The target was a TIGR03618 family F420-dependent PPOX class oxidoreductase from the Terrabacteria group.

Target sequence: MAYSAALEAFLAEPRNVMVAGIRKDGRPHLSPNWFFWDGERFYVSTTRKRVKYAIFRRDPRAELVVDDATGYRYVRVPATTEIREDVGANVSLFRAIREKHGRATPPDDQLAADLLADDRVLLVFTPTAPSSSWTSVGLT

Starting nanobody, numbered sequentially rather than by an antibody scheme: DVQLVESGGGLVQPGGSLRLSCAASESTSTSPMDAWYRQGPGEQRELVAVIYLKDRIKYADSVKGRFTISRDNAKNMVYLLMSNLRPEDTAVYYCNRNGYLPWGQGTQVTVSS

Predicted starting complex, target first:
Amino acid sequence: MAYSAALEAFLAEPRNVMVAGIRKDGRPHLSPNWFFWDGERFYVSTTRKRVKYAIFRRDPRAELVVDDATGYRYVRVPATTEIREDVGANVSLFRAIREKHGRATPPDDQLAADLLADDRVLLVFTPTAPSSSWTSVGLT
Amino acid sequence: DVQLVESGGGLVQPGGSLRLSCAASESTSTSPMDAWYRQGPGEQRELVAVIYLKDRIKYADSVKGRFTISRDNAKNMVYLLMSNLRPEDTAVYYCNRNGYLPWGQGTQVTVSS
Repeated sequence: MAYSAALEAFLAEPRNVMVAGIRKDGRPHLSPNWFFWDGERFYVSTTRKRVKYAIFRRDPRAELVVDDATGYRYVRVPATTEIREDVGANVSLFRAIREKHGRATPPDDQLAADLLADDRVLLVFTPTAPSSSWTSVGLT
Repeated sequence: DVQLVESGGGLVQPGGSLRLSCAASESTSTSPMDAWYRQGPGEQRELVAVIYLKDRIKYADSVKGRFTISRDNAKNMVYLLMSNLRPEDTAVYYCNRNGYLPWGQGTQVTVSS
């Protein structure tokens, strides 16, 4: 069995990640996001005006769920969050997210300028447990 | 749209070798993710090898030690060197870049004595 290959394939397909964070009052916040998985971390693009930016600036604890919309195949990943604000240094990751979901992107300089104009930042989720210990359903 | 064209397949005896090539029509010089998949008769498509940014490489257990993924970013080429081929490696092989859809036509590899 190649659970890592099936998991890698599942994460490589253009699907959303449900990102859970902890609001100031302790209630969960969930949002669907485009993402890129690089074999080690999850990457999500957001803007500074979105609630999740404020959430993760204060509290880096996160939980991620990637599913196939049927409920029969999914993975749940505990993670900690870092925010990268240098869009130019991370332009290839912003490109990866957009192109994975079928969006054409301009050359690097123009993309970086667009990201800056949109006030974008990159959320970086590092799993807090190895992939062999994640909750995995239907991925075989 | 980016087009991916696989080539290099063929008929080969068990124990043989083949080198598959994937040409991407264009885009940036550095891809964050390039992969090879395969689909055997009556099977679902499975990931065989993937190369991420900073050349992080992962292989399916069934091919580890026998297959090598590589890429030439300047030429927009991705390669799969397949060694010590087995009948169960018989499949249509597809390359994929960063989860892009639709898939290419693939290249047939047939391992038969």

All structures and binding outcomes here are computational predictions, not measurements.

## Variant 1: M33→Y and Y52→H

Together, M33→Y in CDR1 and Y52→H in CDR2 were predicted to impair binding severely. In the parent sequence, here the starting nanobody, M33 rested against target F36. Binder Y52 hydrogen-bonded to target E8, on a helix, and lay along target loop residues W37, D38 and G39. The variant had no reliable docked structure, so neither mutation could be blamed individually.

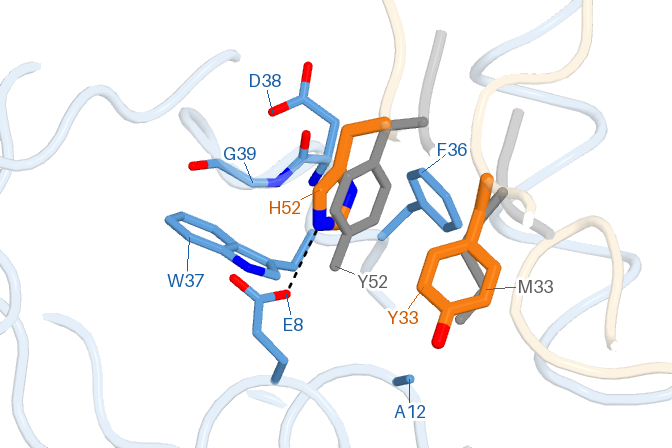
Y52→H and M33→Y near target E8 and F36–G39, with old side chains in gray, new ones in orange and target residues in blue. Each close-up shows one of several predicted models, with close polar atoms joined by dashes; the discussion ignores those that don't recur across predictions.

## Variant 2: Y52→F and K58→Y

Predicted binding was much weaker with the CDR2 pair Y52→F and K58→Y. Binder K58 had formed a salt bridge with target E8 and a hydrogen bond to the backbone of target G39. The mutations removed both the hydroxyl and the positive charge that engaged E8, a plausible reason why no convincing complex emerged.

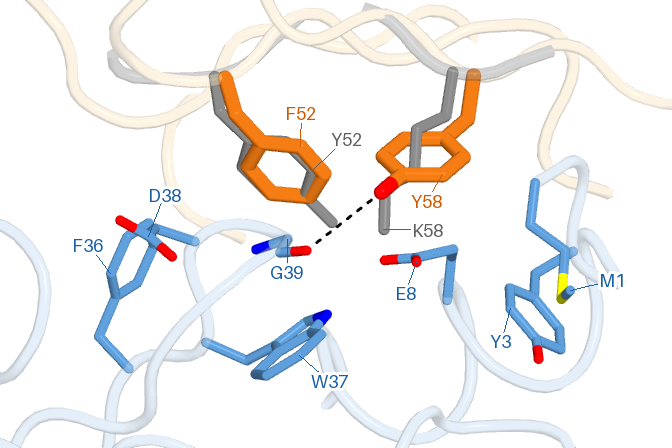
Y52→F and K58→Y with target Y3, E8 and F36–G39.

## Variant 3: P32→K and K58→D

The combination of P32→K in CDR1 and K58→D underperformed badly in silico. Binder P32 had nestled against target F36 and A96, a nonpolar spot that may not suit lysine. Aspartate at 58 would offer a negative charge to the already negative target E8. Either could have mattered, but the variant's placement was too uncertain to tell.

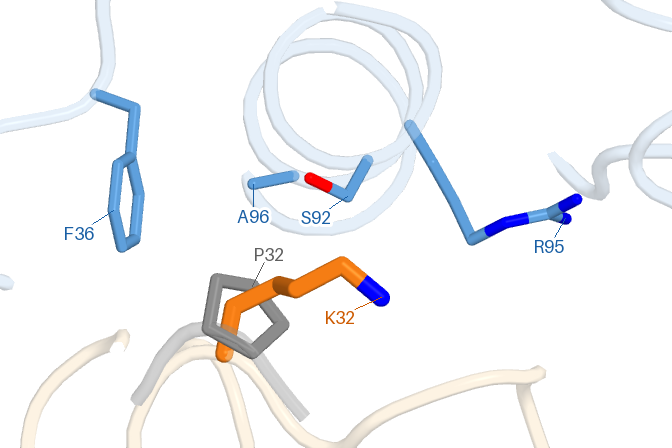
P32→K with target F36, S92, R95 and A96.

## Variant 4: Y52→V

On its own, Y52→V had a strongly negative predicted effect. No dependable binding mode remained. Valine is short, branched and unable to hydrogen-bond through its side chain, so it probably could neither cover the target's W37–G39 loop nor reach its E8.

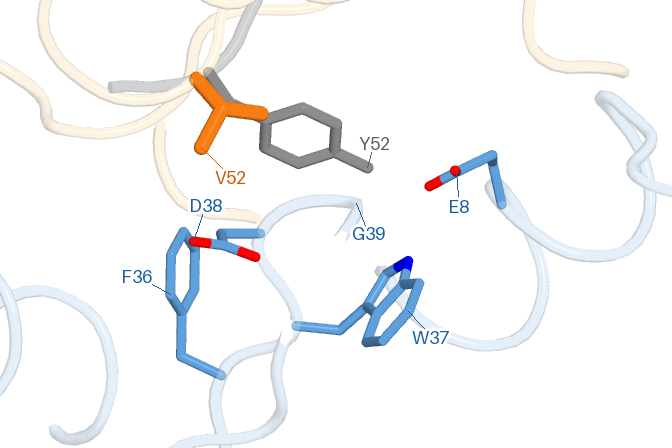
Y52→V with target E8 and F36–G39.

## Variant 5: P32→R

P32→R was predicted to weaken binding sharply. The nanobody could not be placed with confidence. A long, charged side chain may have fitted poorly where the compact proline had met target F36 and A96, and losing proline's rigidity could also have altered CDR1.

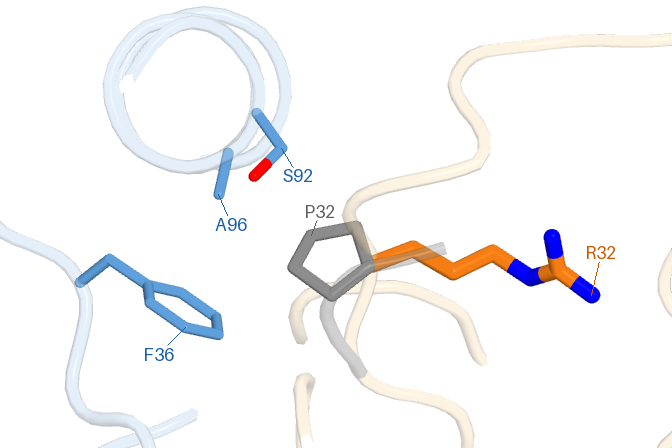
P32→R, laid onto the earlier design's pose, with target F36, S92 and A96.

## Variant 6: Y52→D

With Y52→D, predicted binding was far weaker. Again there was no trustworthy complex to inspect. Aspartate gave up the ring and would have brought a negative charge toward target E8, D38 and E40, so lost packing and repulsion were both plausible causes.

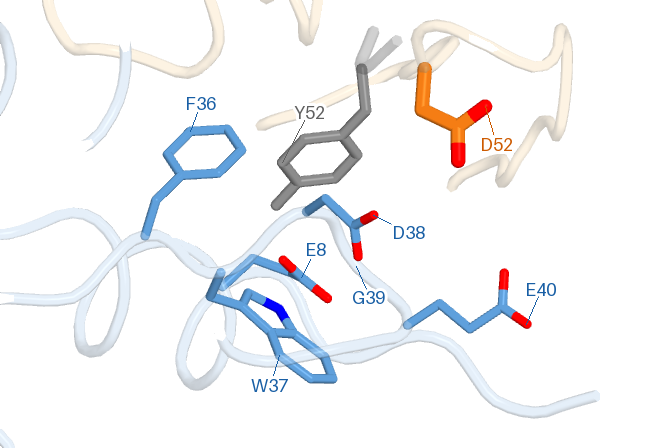
Y52→D with target E8 and F36–E40.

## Variant 7: K58→V and N98→S

Pairing K58→V with N98→S in CDR3 was predicted to impair binding greatly. Binder N98 had hydrogen-bonded to the backbone of target A96 and leaned on target K100. Serine might have been too short for that role, and valine could not reproduce the lysine's salt bridge to target E8. With no settled pose, their contributions could not be separated.

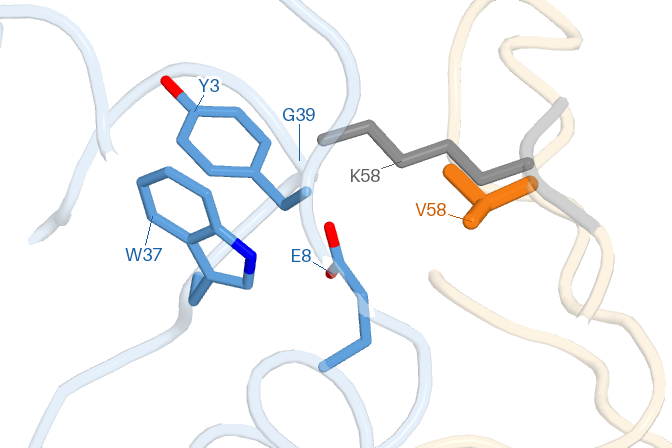
K58→V with target Y3, E8, W37 and G39.

## Variant 8: L53→T and R56→N

The predicted effect of L53→T and R56→N, both in CDR2, was negative. Binder L53 had packed against target L93, while R56 had lain over target G39 and E40 and formed a salt bridge with the latter. T53 only grazed target D38, and N56 only brushed D38–E40. The shorter side chains apparently gave up useful hydrophobic and ionic contacts, though the share of each was unknown.

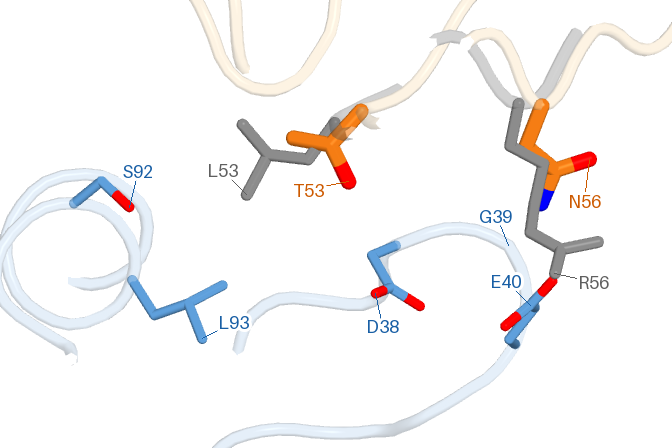
R56→N and L53→T with target D38–E40, S92 and L93.

## Variant 9: Y52→F

Y52→F alone underperformed the parent sequence in silico. The ring still sat on target D38 and G39, but the hydrogen bond to E8 and the packing on W37 were gone. Binder L53 also lost target L93, and binder R56 lost target G39. Since only a hydroxyl had been removed, that group seemed to help seat CDR2 as a whole. The larger loss in variant 2 suggested that K58→Y had done additional harm there.

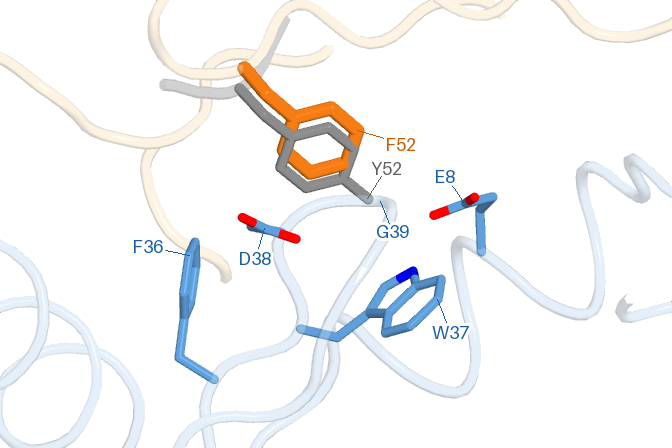
Y52→F with target E8 and F36–G39.

## Variant 10: K58→H

The single mutation K58→H was predicted to weaken binding substantially. It yielded no credible docked arrangement. Histidine is shorter than lysine and mostly uncharged at neutral pH, so it probably could not link target E8 and the G39 backbone. That reading also fitted the earlier paired variants with tyrosine, aspartate or valine here.

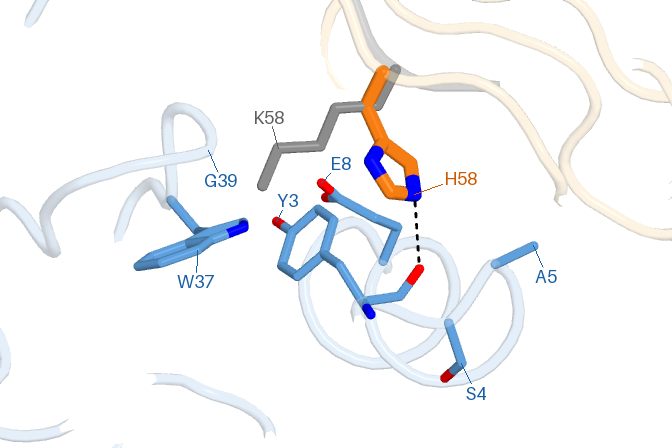
K58→H with target Y3, A5, E8, W37 and G39.

## Variant 11: Y52→D and L53→F

Predicted binding was much weaker when Y52→D was joined by L53→F. The complex stayed unresolved, as with Y52→D alone. Phenylalanine at 53 therefore offered no rescue, but whether it could suit target L93 as leucine had remained open.

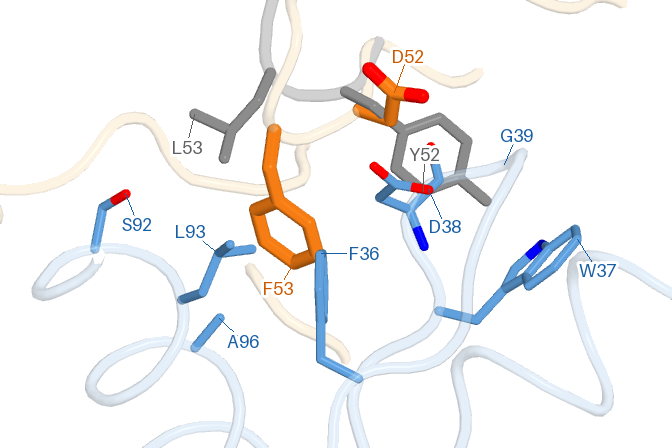
Y52→D and L53→F, laid onto the earlier design's pose, with target F36–G39, S92, L93 and A96.

## Variant 12: S31→V and Y100→G

S31→V in CDR1 and Y100→G in CDR3 were together predicted to improve binding greatly. Neither original residue had a persistent target contact. V31 still had none, and G100 only skimmed target E99 and K100.

The larger changes lay elsewhere. Binder T30 and P32 gained packing on target S92, and P32 also reached target L93. Meanwhile binder Y52, L53 and R56 lost their packing on target W37, L93 and G39, respectively. Removing a bulky ring or reshaping CDR1 may have let the nanobody settle against the target helix, but the contacts did not single out either mutation. Both were carried into the new parent sequence.

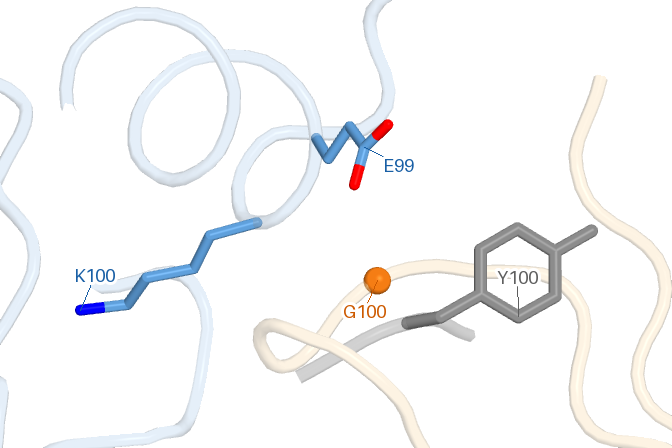
Y100→G with target E99 and K100.

## Variant 13: L101→R

Predicted binding was stronger with L101→R in CDR3. The leucine had scarcely met target E99, whereas the arginine formed a salt bridge with E13 in a target loop. Binder S29 also gained a hydrogen bond to target D108. A long, positive side chain seemed to suit this spot because it could reach an acidic partner that leucine could not use. The mutation joined the parent sequence.

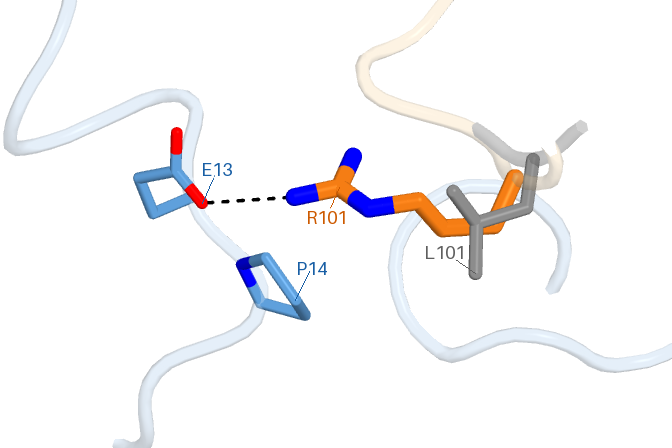
L101→R with target E13 and P14.

## Variant 14: Y59→N and G100→E

The variant with Y59→N in CDR2 and G100→E underperformed by a wide margin in silico. Binder Y59 had made no lasting contact, and N59 made only a glancing one with target Y3. Binder E100 put a negative charge close to target E99, which glycine had merely skimmed. Binder Y52 and K58 also lost their packing on target E8. Repulsion was a likely contributor, although Y59→N may have disturbed CDR2 as well.

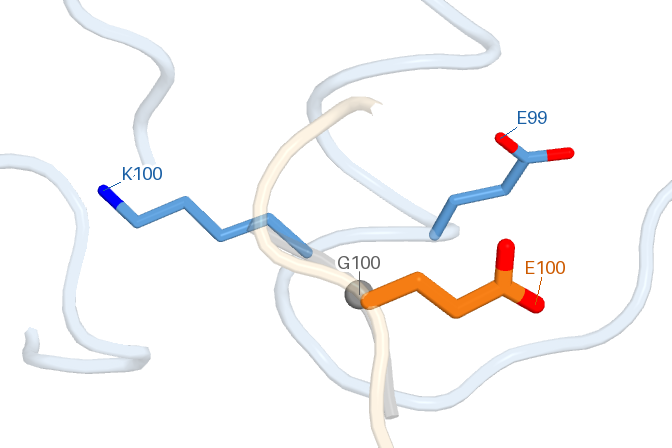
G100→E with target E99 and K100.

## Variant 15: M33→F

M33→F had a large negative predicted effect. Methionine had packed on target F36, but with phenylalanine no well-defined complex was found. The site may need a flexible chain rather than a rigid ring, which would also fit the result with tyrosine in variant 1.

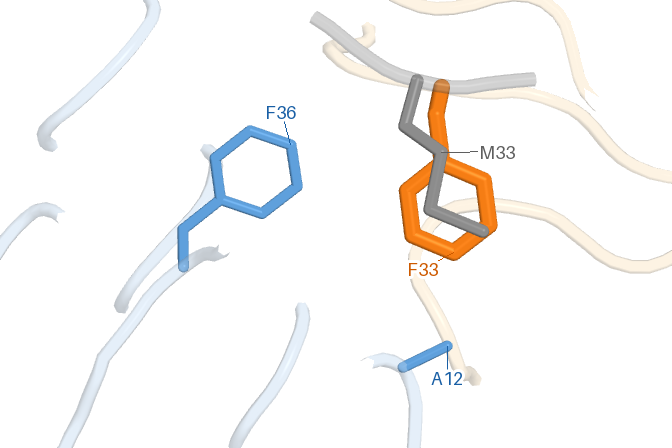
M33→F with target A12 and F36.

## Variant 16: P32→A and M33→R

The CDR1 pair P32→A and M33→R was predicted to strengthen binding. A32 kept proline's contact with target F36 but not those with S92, L93 and A96. R33 packed on F36 as methionine had, presumably through its similarly flexible, unbranched chain.

Elsewhere, binder Y52 gained target F36, L53 regained target L93, and N98 made a backbone-to-backbone hydrogen bond with target K100. Binder Y52 and K58 stopped packing on target E8, although the tyrosine's hydrogen bond survived. The benefit may have come from this resettling and could not be assigned to either mutation. Both were kept in the parent sequence.

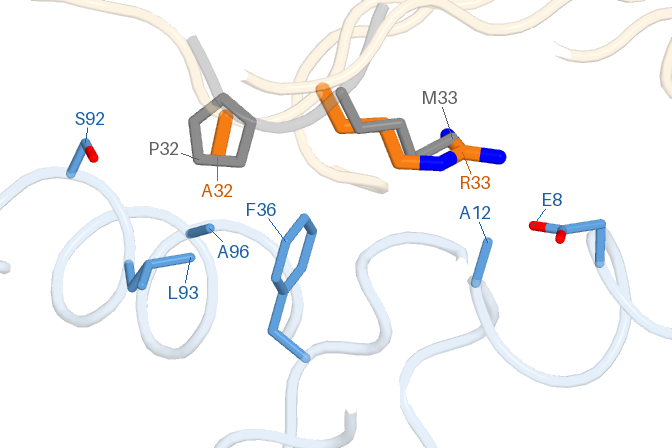
P32→A and M33→R with target E8, F36, S92, L93 and A96.

## Variant 17: Y52→L and G100→S

Y52→L combined with G100→S was predicted to impair binding heavily. Binder Y52 had hydrogen-bonded to target E8 and packed on F36, D38 and G39, but leucine retained only D38. Binder S100 grazed target E99 and K100 much as glycine had. The contacts and earlier variants pointed to the loss of tyrosine, though an effect of serine could not be excluded.

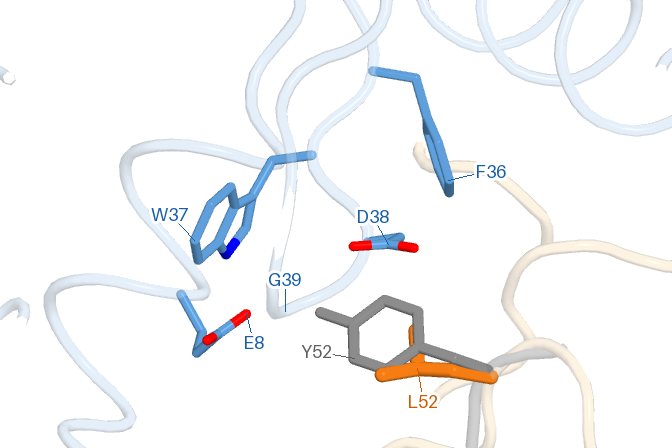
Y52→L with target E8 and F36–G39.

## The final design

The best design was variant 16, carrying S31→V, P32→A, M33→R, Y100→G and L101→R. Its predicted binding was far stronger than the starting nanobody's, and its interface was modelled with confidence.

Final sequence: DVQLVESGGGLVQPGGSLRLSCAASESTSTVARDAWYRQGPGEQRELVAVIYLKDRIKYADSVKGRFTISRDNAKNMVYLLMSNLRPEDTAVYYCNRNGGRPWGQGTQVTVSS

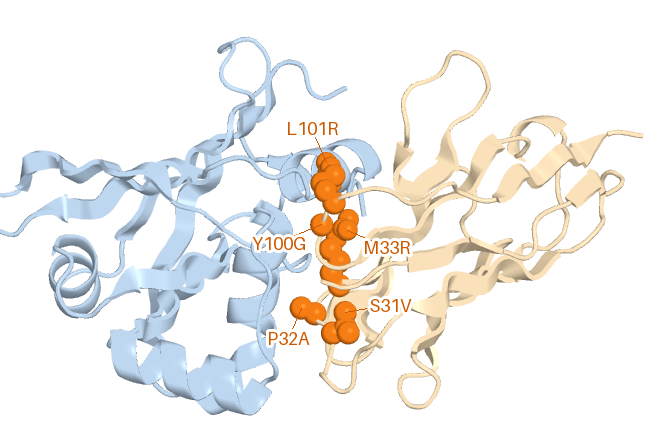
The whole final complex, with the target in pale blue, the binder in pale orange and side chains that differ from the start as orange spheres.

## What the target wants

The predictions most consistently favored tyrosine at binder position 52, with its ring on the target's F36–G39 loop and its hydroxyl on E8. Every variant that replaced it fared worse. Around target F36, they favored a compact residue at binder 32 and a flexible chain at 33. Hydrophobic contacts from binder L53 to target L93, and from framework L47 to target A5 and E8, extended the interface.

The target's acidic residues favored long, positive partners: binder R101 paired with E13, and R56 ended with salt bridges to D38 and E40. Lysine was preferred at binder 58 in the starting design, although in the final model it packed only on target Y3. Binder N98 hydrogen-bonded to target E99 and the K100 backbone, and binder S29 to target D108. Glycine at binder 100 and valine at 31 were favored as a pair.

The predictions argued against aromatic rings at binder 33, long basic side chains at 32, and shortening 53 and 56 together. They also disfavored acidic residues at binder 52 and, on the weaker evidence of paired mutations, at 58 and 100, where they would face the target's own negative charges.